# Fitting a nanobody to an aromatic patch among acids

A protein surface that mixes aromatic rings with acidic side chains poses a chemical problem. The rings offer nonpolar area to bury, but covering them risks stripping water from the charged groups next door. The target here, a DUF3630 family protein from Bacteroidota, presented such a site, with a phenylalanine and a tryptophan in a loop among aspartates, glutamates and asparagines.

Target sequence: MEISFQQIILPNNCIVNKNVFSTYDPEIEYSEEKSLAYLQEDLLQLEFKNLNLVIDLGWYGESRGNLGAFKIYVIKDFDWENPIKIETSKSQKEITLKLEQILSEIPN

Starting nanobody sequence: QLQLVESGGGLVQAGGSMRLSCAASGTLIINAAGWHRQAPGKQRELVAKILNAGTKYDDSVKGRFTISRDNTKNTVYLQMNSLKVEDTAVYYCAAYTLSPRRKTYWGQGTQVTVSS

In silico complex, binder last:
Amino acid sequence: MEISFQQIILPNNCIVNKNVFSTYDPEIEYSEEKSLAYLQEDLLQLEFKNLNLVIDLGWYGESRGNLGAFKIYVIKDFDWENPIKIETSKSQKEITLKLEQILSEIPN
Amino acid sequence: QLQLVESGGGLVQAGGSMRLSCAASGTLIINAAGWHRQAPGKQRELVAKILNAGTKYDDSVKGRFTISRDNTKNTVYLQMNSLKVEDTAVYYCAAYTLSPRRKTYWGQGTQVTVSS
Repeated sequence: MEISFQQIILPNNCIVNKNVFSTYDPEIEYSEEKSLAYLQEDLLQLEFKNLNLVIDLGWYGESRGNLGAFKIYVIKDFDWENPIKIETSKSQKEITLKLEQILSEIPN
Repeated sequence: QLQLVESGGGLVQAGGSMRLSCAASGTLIINAAGWHRQAPGKQRELVAKILNAGTKYDDSVKGRFTISRDNTKNTVYLQMNSLKVEDTAVYYCAAYTLSPRRKTYWGQGTQVTVSS
């Protein structure tokens, strides 16, 4: 199957610090080679400097054998120890929908 | 490699003023920074935080302490005015990063002693 960058509509005031988030979904079609290539802790990071807000998406846990999950951390005031929201899913489609919902809630 | 170095501490009389400096070395980029302090027998507590949008202060230091930064020198400052004996502590600089592992970099600390 063809893997590409995941298309995401971003708010105007967002800075993209990193985005290598792909359409690869290990829950639909597991491949050790693709998992090692496309799943890592640093997939997408968005910064909203005027709100002191960071949205951080990555894959956490073992990539081999589909033993991890996607996680979104929403961080206020650089307080990584107390995220204001954490979303988790093994599904690329589900975590993308959760990301889109989070983005829709961010003030303009 | 990546270090935070505090300076400016020492002995001062109550009512006096002191300025602490925290310089980042190496490739460390300060995204946000803070000052914490630890008095003998107490836990380390936040004193002041400087963010992309605004600053935050502990209630006990509001109006007396000011956090600032100079990005050209990669340095963070804490101006402390109207010092009180209860401000006596080791003061630590903290740099908060955009790391996925949520790492905070800490300095080694500088002693501030306020005498009556």

Every structure and outcome below was computed, and none was measured in a lab. Each step made one or two changes to the working design, the best variant up to that point. Numbering runs sequentially along each chain and follows no antibody scheme. Both chains happen to have a K49 and an N52.

## CDR2 and the target's loops

With L51I and A53N introduced in the first step, the binder's predicted affinity for the target fell sharply. Both positions lay in CDR2, the second of the nanobody's three binding loops. L51 had rested against target N52 and D77, while A53 had touched target N50 and made a backbone hydrogen bond to target N52.

The variant could not be placed reliably on the target, leaving no new contacts to read. Isoleucine branches closer to the backbone than leucine, and asparagine is larger and more polar than alanine, so either could have spoiled a close fit.

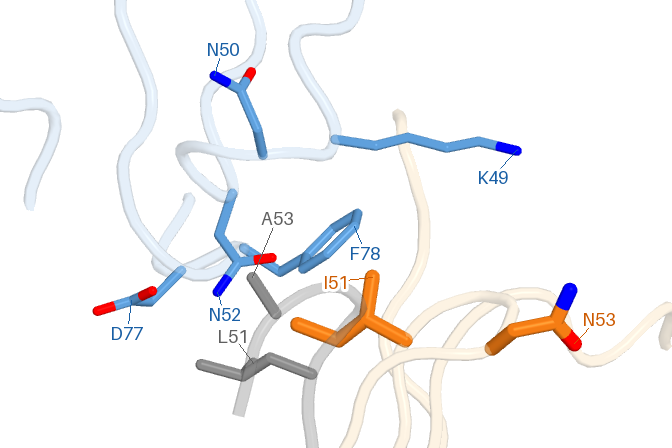
L51I and A53N near target N50, N52, D77 and F78, with old side chains in gray, new ones in orange and target residues in blue. The close-ups each come from a single predicted structure, whose polar contacts are dashed; the text goes by what most predictions agree on, which may be fewer bonds.

Predicted binding after L51P alone was also much weaker, again with no dependable bound structure. Proline has less reach than leucine and restricts the backbone, so it may have both given up the contacts with target N52 and D77 and distorted CDR2. The starting sequence remained the working design.

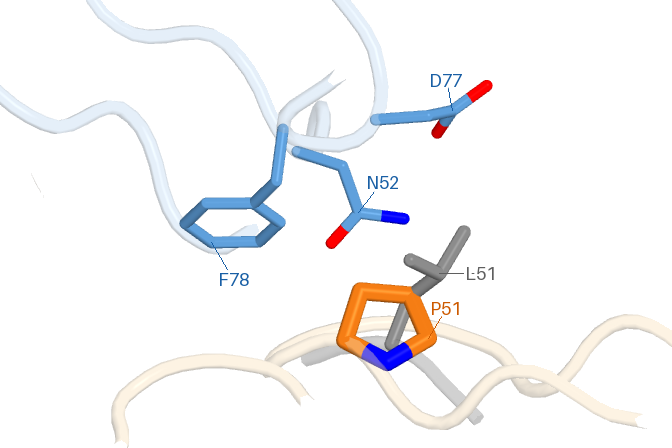
L51P beside target N52, D77 and F78.

## CDR3 at the target's tryptophan

Introducing R102P was predicted to raise binding greatly. In CDR3, the arginine had lain against target W80, and the proline did the same. Elsewhere, binder L51 gained contact with target F78 and binder L98 with target E47, while binder T97 lost its backbone hydrogen bond to target W80.

Proline rings often sit well against tryptophan, and replacing a long, flexible, charged side chain may have let the loop settle differently. R102P was carried forward.

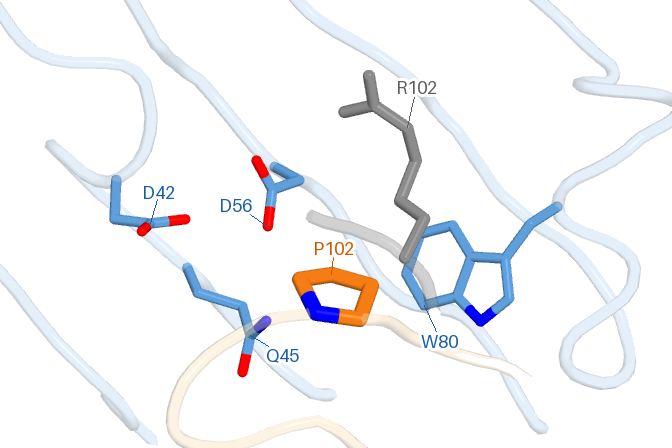
R102P with target D42, Q45, D56 and W80, the old binder overlaid on the new pose.

## Around the target's phenylalanine

With L51D and L98K, the binder was predicted to hold the target far less firmly. L51 had touched target N52, D77 and F78. L98, in CDR3, had nestled among target Q45, E47, V54, F78 and W80, with a backbone hydrogen bond to Q45.

No reliable complex emerged, and the pair was dropped. An aspartate could have been repelled by target D77, and a lysine could have been costly to bury among nonpolar groups, even near target E47. This step could not separate the two effects.

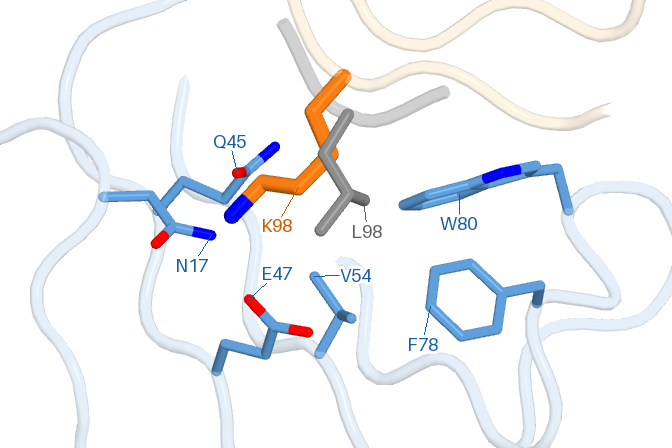
L98K among target Q45, E47, V54, F78 and W80, the variant overlaid on the earlier design's pose.

With L98I introduced, computed affinity fell steeply. The isoleucine still met target E47, F78 and W80, but lost contact with V54 and Q45, including the backbone hydrogen bond. Leucine and isoleucine contain the same atoms and differ in where they branch, which suggests that this spot selected for shape as well as nonpolar character. L98 stayed.

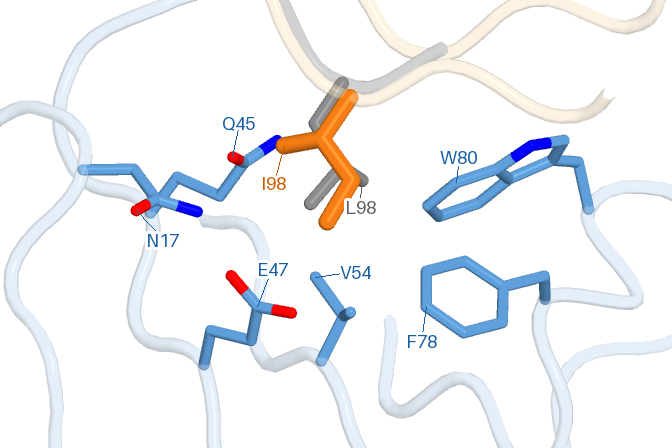
L98I with target N17, Q45, E47, V54, F78 and W80.

Modelled binding after Y96K was far weaker. The CDR3 tyrosine had leaned on target F78, and the lysine variant had no trustworthy placement. A positive charge might seem suited to an acidic target, but the immediate partner here was a phenyl ring, which probably favored another ring. The tyrosine was retained.

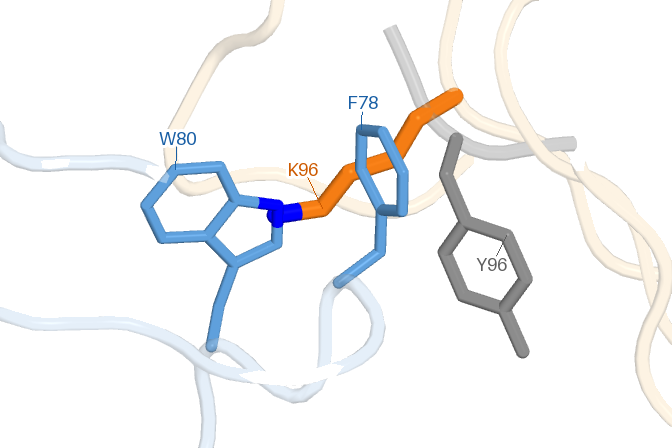
Y96K near target F78 and W80, the variant overlaid on the earlier design's pose.

## The polar neighbors

Introducing N52L in CDR2 was predicted to lower binding severely. The binder's asparagine had hydrogen-bonded to target E47, touched target K49 and made a backbone hydrogen bond to the target's own N52. With leucine, the bound arrangement became uncertain. Its side chain is similar in size but cannot form hydrogen bonds, a likely handicap among such polar partners. The change was discarded.

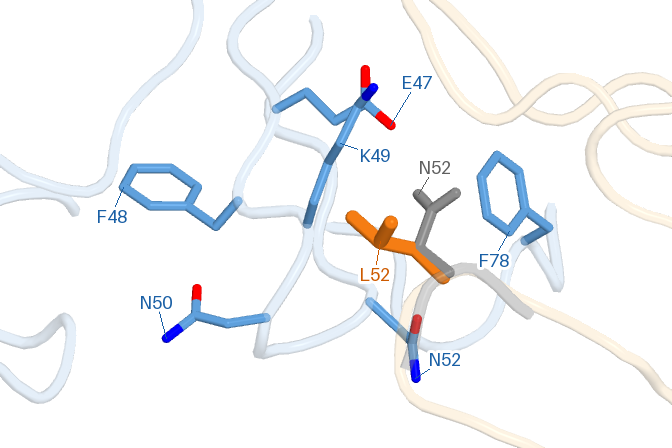
Binder N52L near target E47, K49, N50 and N52, the variant overlaid on the earlier design's pose.

With S99L, the binder was expected to hold the target more firmly. This CDR3 serine had made no consistent contact, whereas the leucine reached N17 on one of the target's strands. Binder P102 also picked up a contact with target D56. The longer side chain probably extended the interface without sacrificing an existing interaction, since even a polar residue offers surface to pack against. S99L joined R102P in the working design.

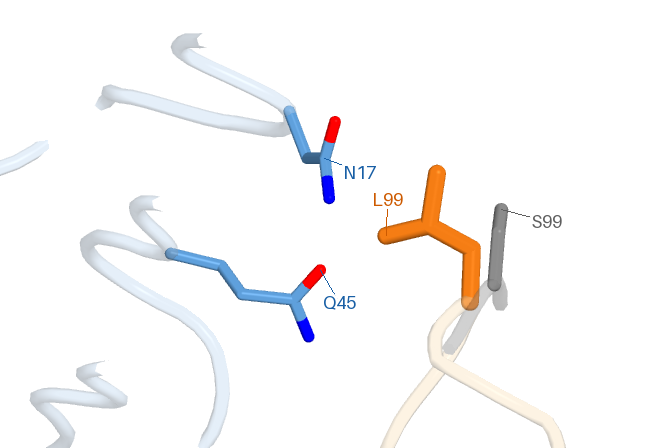
S99L beside target N17 and Q45.

## Further along CDR3

With P102F introduced, predicted affinity fell. The phenylalanine touched target D56 and W80 just as the proline had, so the contacts did not explain the loss. A bulky ring may have fitted less comfortably between the acid and the tryptophan. The working design kept its proline.

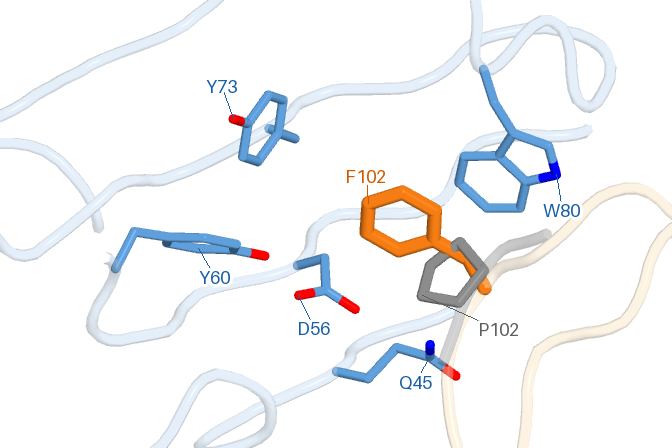
P102F with target Q45, D56, Y60, Y73 and W80.

Computed binding after P102I and K103V was much weaker. P102 had sat against target D56 and W80, while K103 had only grazed W80, and the variant yielded no credible complex. Two adjacent side chains branching close to the backbone could have altered the shape of the loop, though neither change could be blamed individually. Both were set aside.

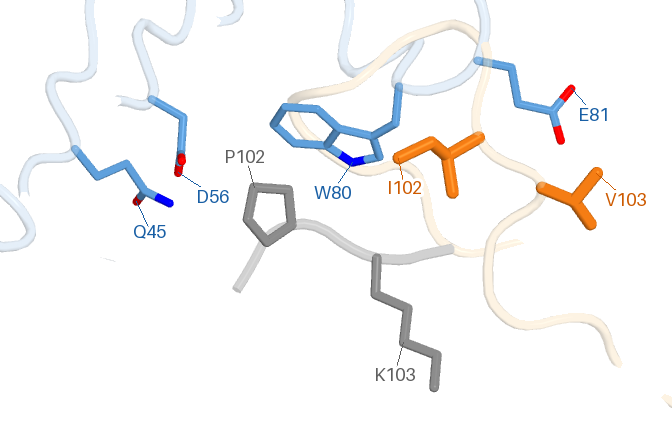
P102I and K103V near target Q45, D56, W80 and E81, the variant overlaid on the earlier design's pose.

Introducing K103D was predicted to cut binding sharply. Like the lysine, the aspartate made only glancing contact with target W80, but binder L98 no longer packed against target Q45. That small shift hardly accounted for so large a drop. Reversing a charge near an acidic surface may have added repulsion, which needs no direct contact, or may have disturbed CDR3. K103 stayed.

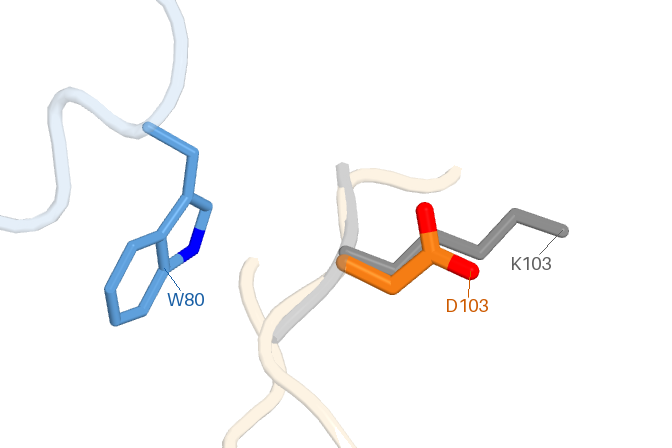
K103D beside target W80.

## Where the binding loops meet the aromatic patch

With L51F, the binder was predicted to hold the target less firmly. The phenylalanine kept the leucine's partners, target N52, D77 and F78. Next door, however, binder N52 lost its hydrogen bond to target E47, its contact with target K49 and its backbone hydrogen bond to target N52. The rigid ring seemed to fit at its neighbor's expense, and it was not adopted.

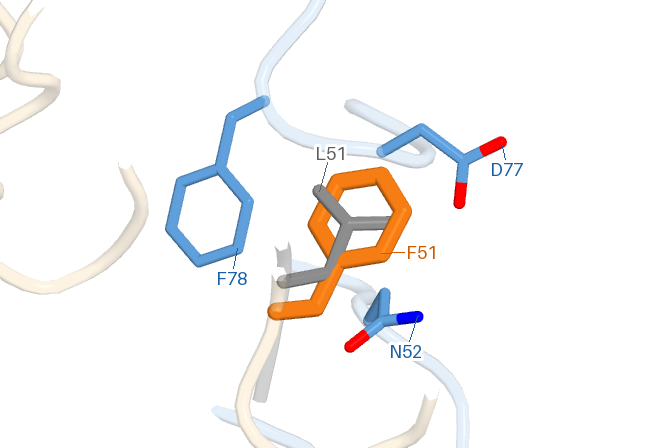
L51F with target N52, D77 and F78.

With N31S and Y96E introduced, modelled affinity dropped a long way. N31 in CDR1 and Y96 in CDR3 had both bordered target F78, and without them the binder had no well-defined position. Serine shortened one side chain, while glutamate replaced a ring with a negative charge near an acidic loop. The Y96K result made the lost tyrosine a plausible cause, but N31S was never tested alone. Neither change was kept.

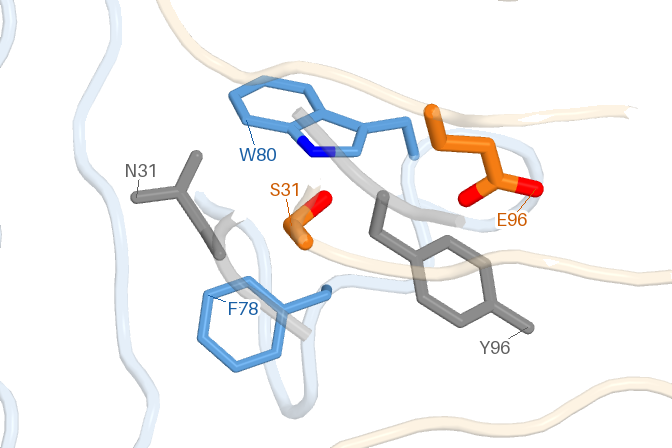
Y96E and N31S near target F78 and W80.

Predicted binding after L51M and P102L was stronger. M51 retained the contacts with target N52, D77 and F78, and L102 those with target D56 and W80. The gains centered on target W80, which now touched binder Y96 and formed a hydrogen bond with binder T104. In exchange, binder N52 lost its hydrogen bonds to target E47 and N52, and binder L98 stopped packing against target Q45.

Flexible methionine may have adapted to the space beside CDR2, and removing the proline may have let CDR3 close around the tryptophan. Their separate contributions were unknown, and both entered the working design.

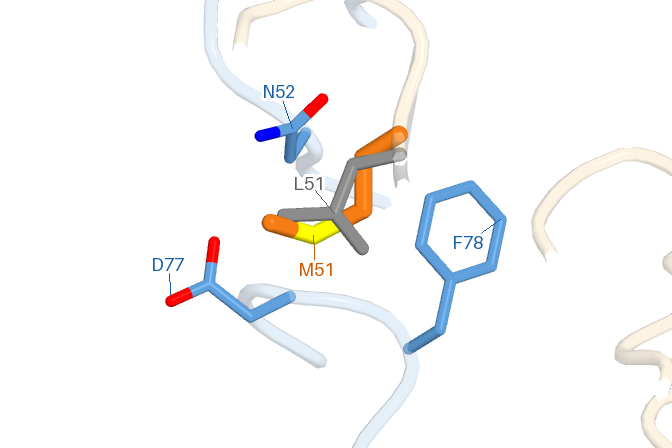
L51M beside target N52, D77 and F78.

Introducing M51Y and T104V was predicted to lower binding greatly. M51 had lain against target N52, D77 and F78, and T104 had hydrogen-bonded to target W80. The variant could not be positioned with any certainty. Tyrosine put a ring where phenylalanine had fared poorly, and valine mimicked threonine's shape without its hydroxyl group. Either could have mattered, and the pair was dropped.

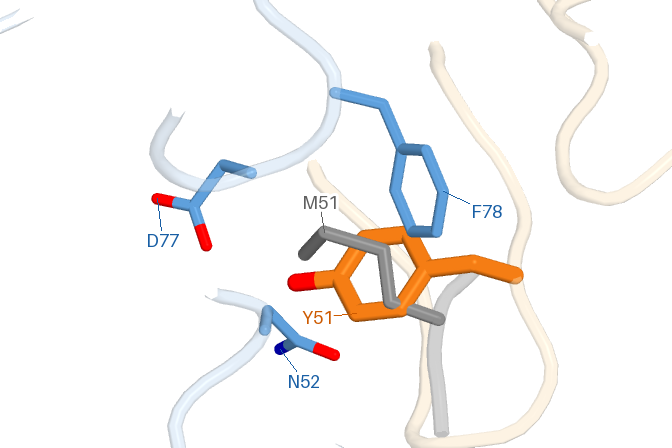
M51Y with target N52, D77 and F78.

With L98N, the binder was expected to hold the target far less firmly. The asparagine kept the backbone hydrogen bond to target Q45 and added a hydrogen bond to target E47, but gave up the leucine's packing against target E47, V54, F78 and W80. Target W80 also traded its hydrogen bond with binder T104 for a backbone one with binder K103. The new polar bonds apparently could not replace the lost nonpolar contact, so L98 remained.

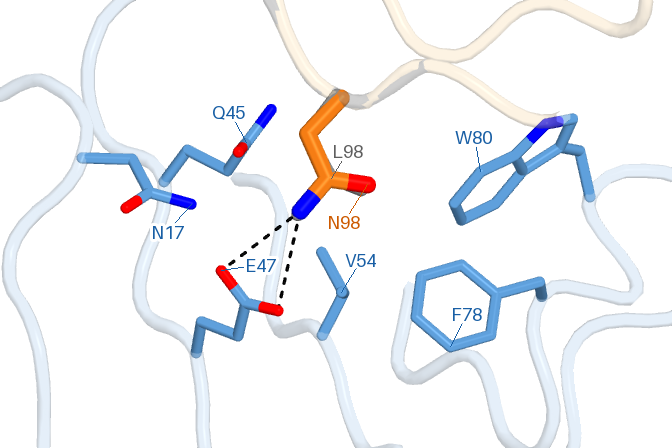
L98N among target N17, Q45, E47, V54, F78 and W80.

## What this target wants from a binder

The best design overall came from the step that paired L51M with P102L. It differed from the start by L51M, S99L and R102L, had a confidently modelled interface, and was predicted to bind far more strongly.

Final sequence: QLQLVESGGGLVQAGGSMRLSCAASGTLIINAAGWHRQAPGKQRELVAKIMNAGTKYDDSVKGRFTISRDNTKNTVYLQMNSLKVEDTAVYYCAAYTLLPRLKTYWGQGTQVTVSS

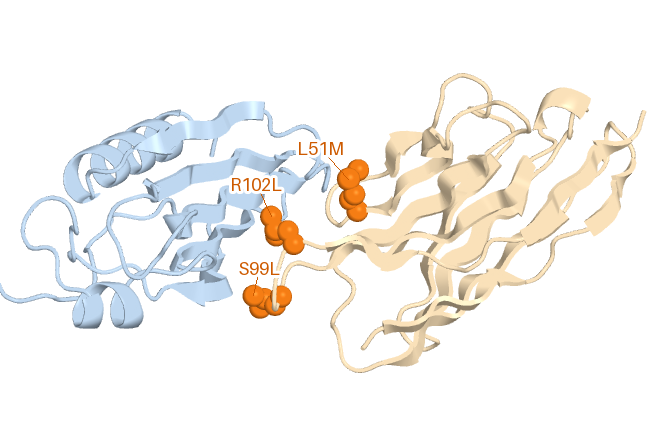
The final complex, with the target in pale blue, the binder in pale orange and the side chains that differ from the start as orange spheres.

The predictions favored a binder that surrounded target F78 and W80 with well-fitted, mostly nonpolar side chains. Leucine at binder position 98 linked both rings to target V54, tyrosine at 96 touched both rings, and leucine at 99 extended the interface to target N17. Position 51 suited leucine or methionine. At 102, proline beat arginine and phenylalanine, and leucine did well when paired with M51.

Around that core, the favored design stayed polar. It kept asparagine at binder position 52 and lysine at 103, along with a hydrogen bond from binder T104 to target W80. Binder K49 and K56, which were never varied, engaged target D77 through a hydrogen bond to its backbone and a salt bridge, respectively.

The predictions argued against proline or an aromatic ring at binder position 51, leucine at 52, a charge at 96, an acid at 103, and every replacement tried for L98, even one as similar as isoleucine.